User: The target is an ASCH domain-containing protein: MIMADLHLNLKKEYFDAIKAGTKKYEYRKVTPYWSKRLEHPHYINIILKCGYPRSDDQERIIKRRFVGWHKETITHPHFGNKPVEVYAIHVGEIPKEE

The starting design is a 73-residue minibinder: QSPYDNDKDIEEVLEQLEEEGLEEIDEDFDRELLESALEAITRIIRENPNAPASFLRRARRTRRRLRRKLRNQ

Here is the predicted structure of the unmutated complex.
Amino acid sequence: MIMADLHLNLKKEYFDAIKAGTKKYEYRKVTPYWSKRLEHPHYINIILKCGYPRSDDQERIIKRRFVGWHKETITHPHFGNKPVEVYAIHVGEIPKEE
Amino acid sequence: QSPYDNDKDIEEVLEQLEEEGLEEIDEDFDRELLESALEAITRIIRENPNAPASFLRRARRTRRRLRRKLRNQ
């Protein structure tokens, strides 16, 4: 059984906020594509990318422990301010000690 | 260092571009991300001339779709 990493390609603004620790969750609409990737597979790490960088562009790639996700309902102008169900994917660092 | 790791990354990028780029919540920043995606797919096509024909057809279709999306932004 092969364990994999989850890859997220992000806008620079969101990547920078995640790197700084001010953004803890990244959102994706509930779709067949994201349900397939999130609801069954087990991941070891989450790989956060600023845009679509080459694999050797280390400044644009952050590797973190994969924690998980939860569903929630949000309202966003892009969707006509209608409620939309999303996956809220945890992208923050896990505290090492209490 | 495995060439399969590079091939897996390329296929993963293509799959994400085929789906993920259409579902962004914040459309004001979709242009910069789409431009980055277009640059990436263009490079993938140029750097992998010996990839399977089916892969190259998908990649070129995705490139056309990204170009259309940028024009419609």

How does it sit on the target?

Advisor: All structures and binding outcomes here are computed predictions, not measurements. The binder's second and third helices gather around target Y52: L17, L33, A37 and A40 rest against it, and S36 hydrogen-bonds to its backbone. Binder E15 and E47 form salt bridges with target R37 and R54, respectively, while binder R43 lies against that same R54. Binder Q16 bonds to the backbone of target H7, and binder E19 touches target Y33.

User: Take residues as the binder's unless marked as the target's. How does binding shift, if at all, with L17→Y, E24→F, E27→D and D30→E?

Advisor: It is predicted to shift downward. Position 17 in helix 2 loses its contact with target Y52, although F24 in the following loop gains one with target R28. Tyrosine may be too bulky at 17, but its effect isn't isolated.

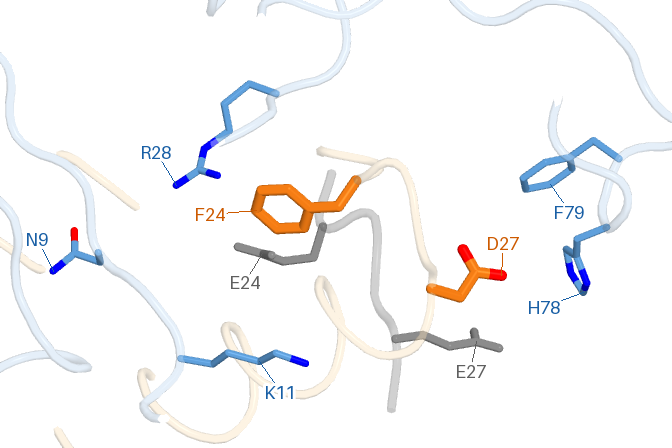
E24→F and E27→D near target K11, R28 and H78, with old side chains gray, new ones orange and target residues blue. These views use one predicted model apiece and draw its polar contacts as dashes; the text goes by what most predictions agree on, which may be fewer bonds.

User: Is the L17→V design a stronger or weaker binder than the starting one?

Advisor: A stronger one, by prediction, so it becomes the parent sequence on which further substitutions are made. Valine keeps the contact with target Y52, and the binder shifts so that E20 meets target R28 and hydrogen-bonds to target W34. A smaller hydrophobic side chain may let the helix settle better.

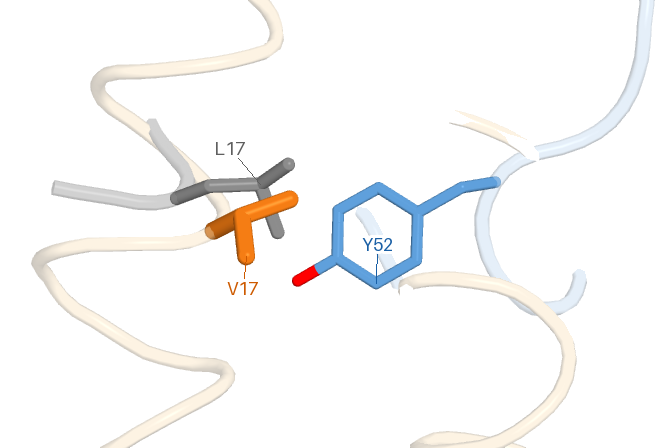
L17→V beside target Y52.

User: Evaluate the effect of N6→I, E27→L, D28→L and L33→N on affinity.

Advisor: Predicted affinity decreases sharply, and the binder cannot be placed reliably. Plausible costs are the salt bridge from D28 to target K11 and the hydrophobic packing of L33 against target G51 and Y52.

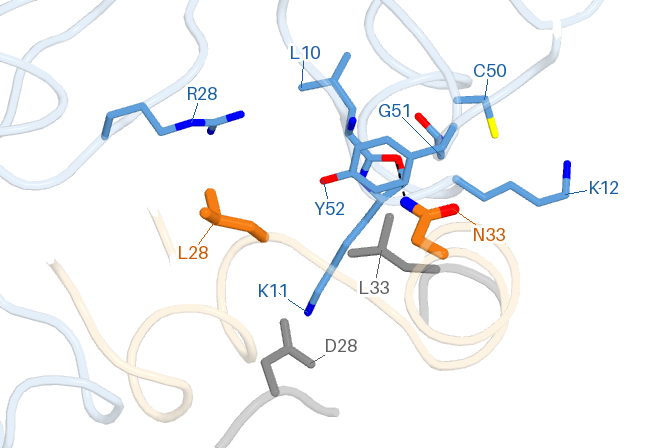
L33→N and D28→L with target K11, G51 and Y52.

User: Do D5→G, D28→N, E32→Y and L33→D leave binding unchanged?

Advisor: No, modelled binding goes far down. In helix 3, position 33 leaves target G51 and Y52 for target K11. Positions 28 and 32 give up salt bridges to target K11 and R60 and meet target R28 instead. A charge at the formerly hydrophobic position 33 may help displace the binder.

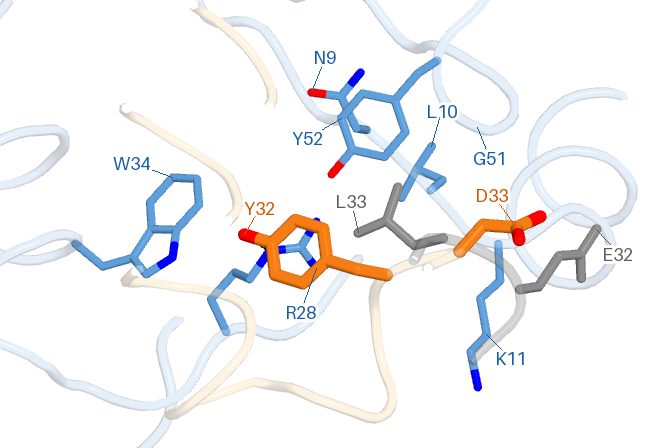
E32→Y and L33→D near target K11, R28 and Y52, with the old binder overlaid on the new pose.

User: In which direction do P3→A, Q16→E and E20→F push binding?

Advisor: Downward, in the prediction. E16 gains a salt bridge to target K49 but loses the backbone bond to target H7. F20 gives up glutamate's links to target R28 and W34 and only grazes target Y52, while A3 makes no lasting contact. The lost polar contacts may outweigh the gain.

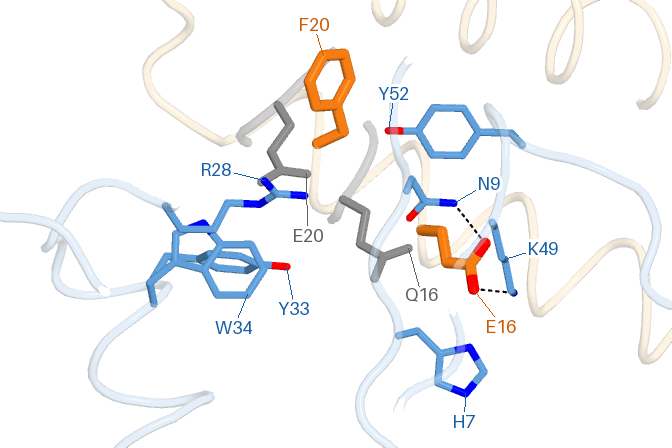
Q16→E and E20→F among target H7, R28, W34, K49 and Y52.

User: Classify P3→A, K8→F and E20→F: enhancing, neutral or detrimental?

Advisor: Enhancing for predicted affinity, and all three enter the parent sequence. Where K8 had no stable contact, F8 lies against target H7, K49, R54, S55 and I61. The binder shifts, F20 packs against target Y52, and N6 and D7 hydrogen-bond to target S55. The other two substitutions also appear in the previous design, which points toward the ring at 8, though keeping Q16 could matter too.

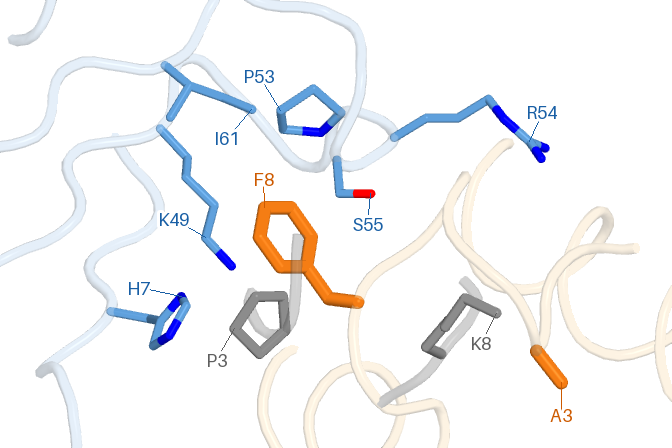
K8→F and P3→A with target H7, K49, S55 and I61, the old binder overlaid on the new pose.

User: How does binding shift with D7→L, F8→K, E15→P and D28→G?

Advisor: It shifts far downward in the prediction. The packing at 8, the bond from D7 to target S55 and the bridge from E15 to target R37 all disappear. Proline may also distort helix 2, where V17 loses target Y52.

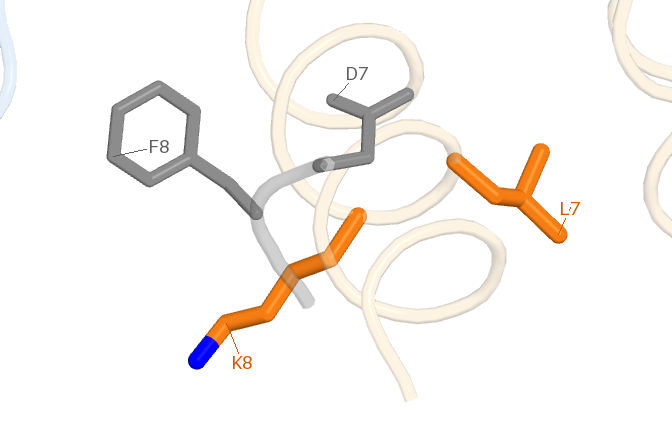
F8→K and D7→L, with the old binder overlaid on the new pose.

User: Do E15→H, E32→D, L33→R and E47→I make a stronger or weaker binder than the parent sequence?

Advisor: A much weaker one is expected, with no dependable placement. The design removes the acidic partners of target R37 and R54 and puts a long, charged side chain where leucine met target K11 and Y52. Any of these could contribute.

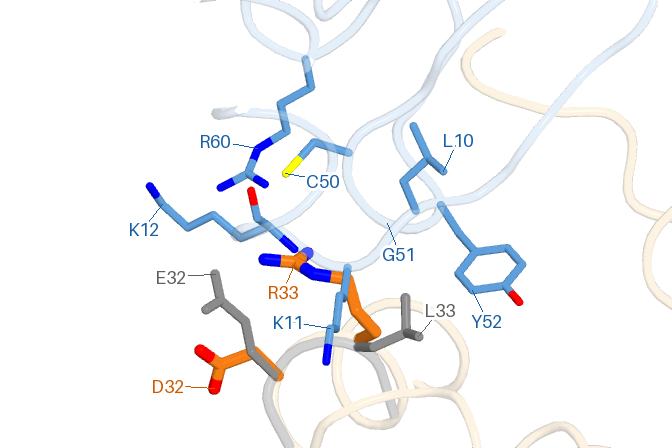
L33→R and E32→D laid onto the earlier pose, near target K11, K12 and Y52.

User: Evaluate the effect of N6→E on affinity.

Advisor: Computed affinity decreases greatly. N6 in helix 1 makes backbone hydrogen bonds with target R54 and S55. Glutamate keeps neither, and F8 comes away from target H7 and K49. Asparagine may support a local backbone shape that seats this end of the binder.

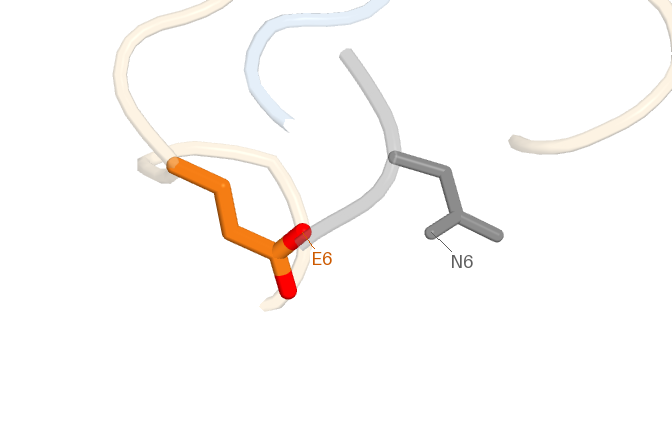
N6→E, with the old binder overlaid on the new pose.

User: Do S2→N, E19→D, D30→L and A37→L leave binding unchanged?

Advisor: No, predicted binding falls steeply, and no reliable complex emerges. In the parent sequence, E19, D30 and A37 touch target Y33, K11 and Y52, respectively. Leucine at 37 might crowd target Y52, but the causes can't be separated.

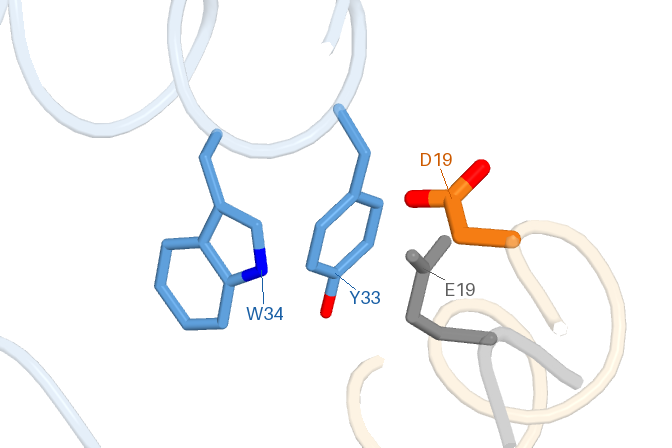
E19→D laid onto the earlier pose, beside target Y33 and W34.

User: In which direction does R43→K push binding?

Advisor: Far downward, as modelled. R43 in helix 3 lies against target R54 despite their like charges. Lysine loses that contact, and the binder moves, breaking its bonds from N6 and D7 to target S55. Arginines can stack their flat guanidinium groups, which may be what lysine cannot reproduce.

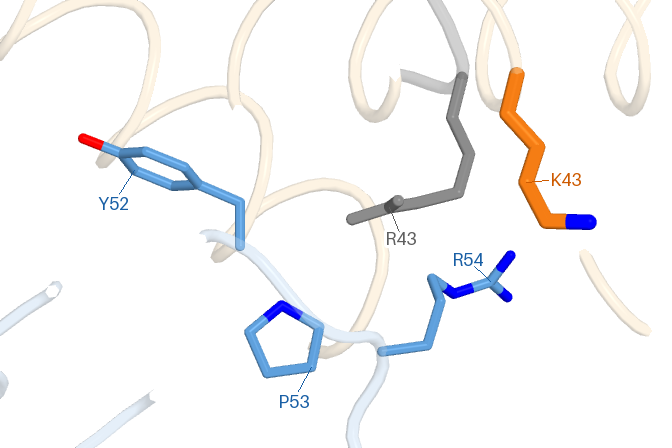
R43→K beside target Y52, P53 and R54.

User: Classify R43→E: enhancing, neutral or detrimental?

Advisor: Strongly detrimental to predicted affinity, leaving the binder's position uncertain. An acid might seem a natural partner for target R54, but with both lysine and glutamate faring badly, arginine's shape probably matters more than charge alone.

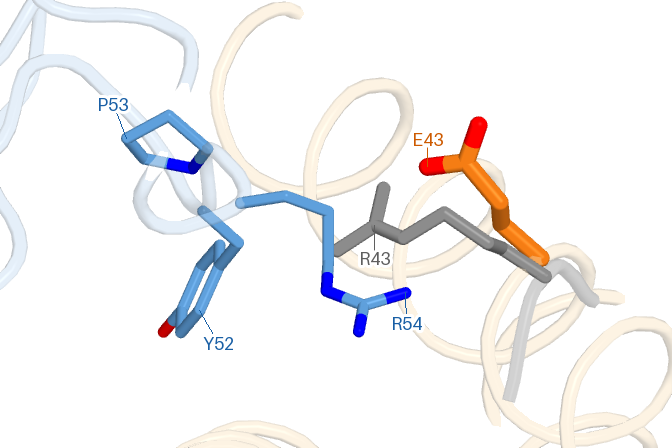
R43→E beside target Y52, P53 and R54.

User: How does binding shift with D5→E, F8→K, E15→I and F20→G?

Advisor: It is computed to shift far downward. Position 8 loses its packing, position 20 leaves target Y52, and position 5 no longer bonds to target S55. I15 touches target Y33 instead of bridging to target R37. Losing both aromatic rings is a likely part of the cost.

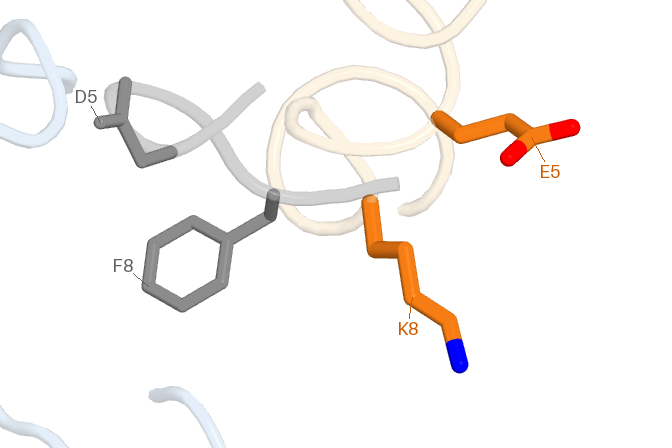
F8→K and D5→E, with the old binder overlaid on the new pose.

User: Is the design with V13→R, Q16→E, L22→E and T42→S stronger or weaker?

Advisor: It is predicted to be stronger and becomes the parent sequence. Of these positions, only 16 steadily touches the target: its hydrogen bond to target K49 becomes a salt bridge, and it packs against target Y52. R43 gains a bond to that tyrosine's backbone, while N6 and D7 lose their bonds to target S55 and F8 retains only target H7. The charge pair may help, but Q16→E is never tested alone and also appears in an earlier design that fared worse.

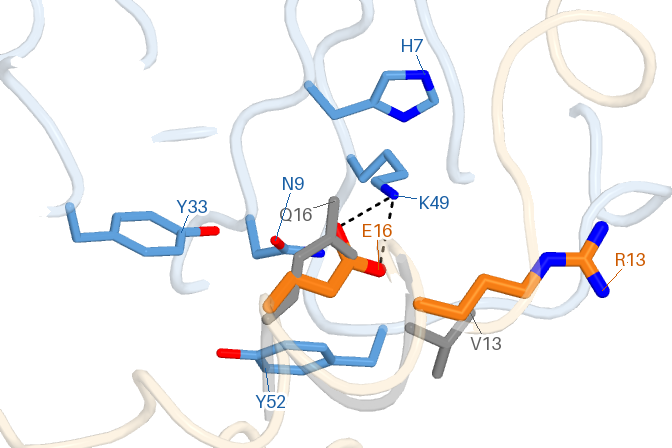
Q16→E and V13→R with target N9, K49 and Y52.

User: Evaluate the effect of E15→L, E19→Y, L33→V and R43→K on affinity.

Advisor: Expected affinity decreases sharply, with no trustworthy arrangement. R43→K, already damaging alone, is a suspect. Removing the bridge from E15 to target R37 and altering the residues against target Y33 and Y52 may add to it.

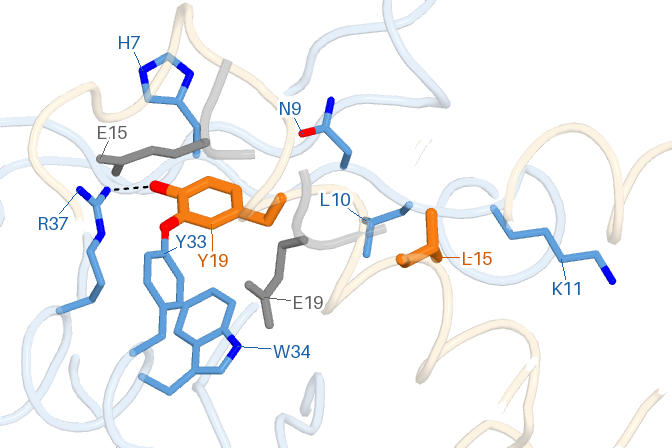
E19→Y and E15→L near target Y33, W34 and R37.

User: Do D7→Y, F8→K and S36→R leave binding unchanged?

Advisor: No, modelled binding drops a long way, and the binder has no convincing placement. D7 has no stable contact to lose, but F8 rests on target H7, and arginine may not fit where the small S36 bonds to the backbone of target Y52.

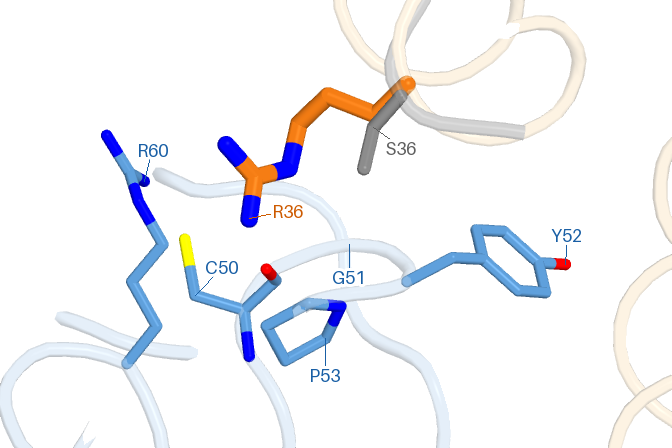
S36→R laid onto the earlier pose, near target G51, Y52 and P53.

User: In which direction does D5→T push binding?

Advisor: Nowhere much; predicted binding stays about level, and the parent sequence keeps D5. Neither residue at this helix 1 position holds a steady target contact, which probably explains the tolerance.

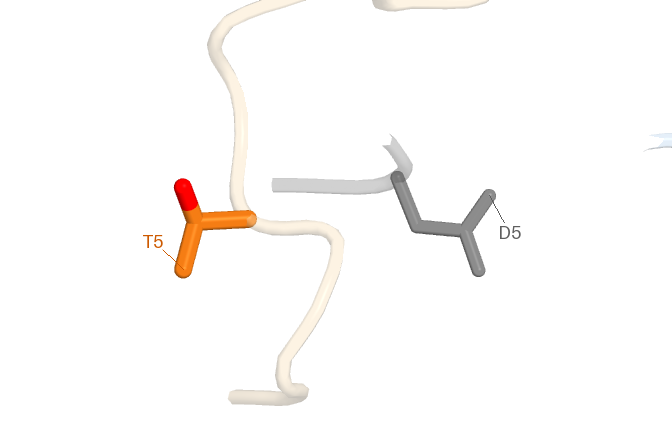
D5→T, with the old binder overlaid on the new pose.

User: Classify S36→A: enhancing, neutral or detrimental?

Advisor: Strongly detrimental in the prediction. Alanine lacks serine's hydroxyl, loses the hydrogen bond to the backbone of target Y52, and only brushes target G51 and Y52 as the binder shifts. That bond appears to hold helix 3 in place, so small size alone seems insufficient.

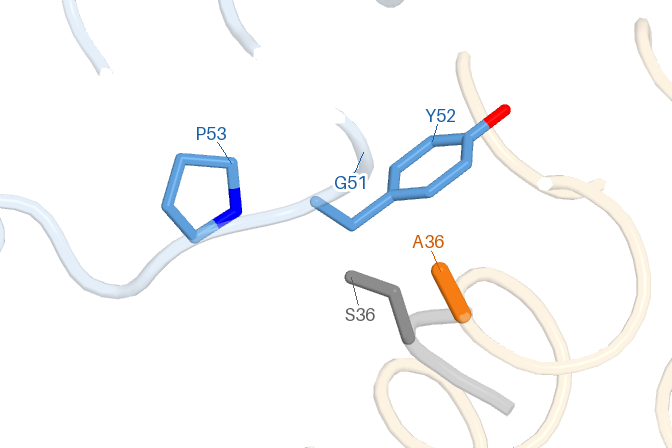
S36→A beside target G51, Y52 and P53.

User: Which design is best overall?

Advisor: The one carrying P3→A, K8→F, V13→R, Q16→E, L17→V, E20→F, L22→E and T42→S. Its interface is confidently modelled, and it is predicted to bind far better than the start: QSAYDNDFDIEERLEEVEEFGEEEIDEDFDRELLESALEAISRIIRENPNAPASFLRRARRTRRRLRRKLRNQ

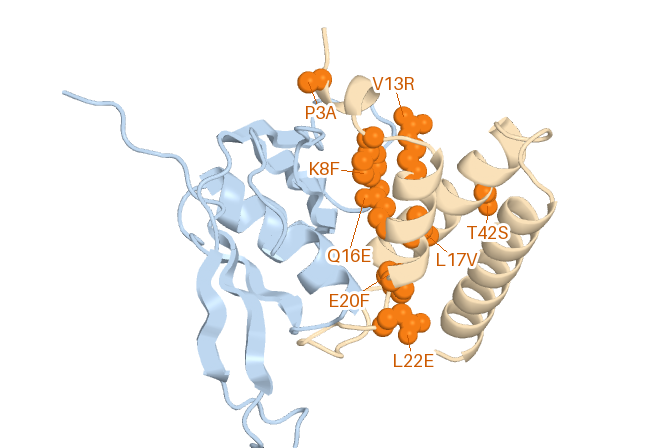
The final complex, with the target pale blue, the binder pale orange and side chains that differ from the start as orange spheres.

User: What does this target want from a binder?

Advisor: The predictions favor a snug, largely hydrophobic surround for target Y52, built from V17, F20, L33, A37 and A40, with S36 and R43 hydrogen-bonding to its backbone. Single substitutions give the clearest support to compact valine at 17, serine's hydroxyl at 36 and arginine at 43 beside target R54. They also favor asparagine over glutamate at 6, although its contacts are absent from the final design.

With less certainty, since the evidence comes from combined substitutions, they favor an aromatic ring at 8 against target H7 and acids at 15 and 16 facing target R37 and K49. They suggest avoiding lysine at 8, polar or charged residues at 33, bulky ones at 17, 36 or 37, and even the seemingly mild S36→A and R43→K.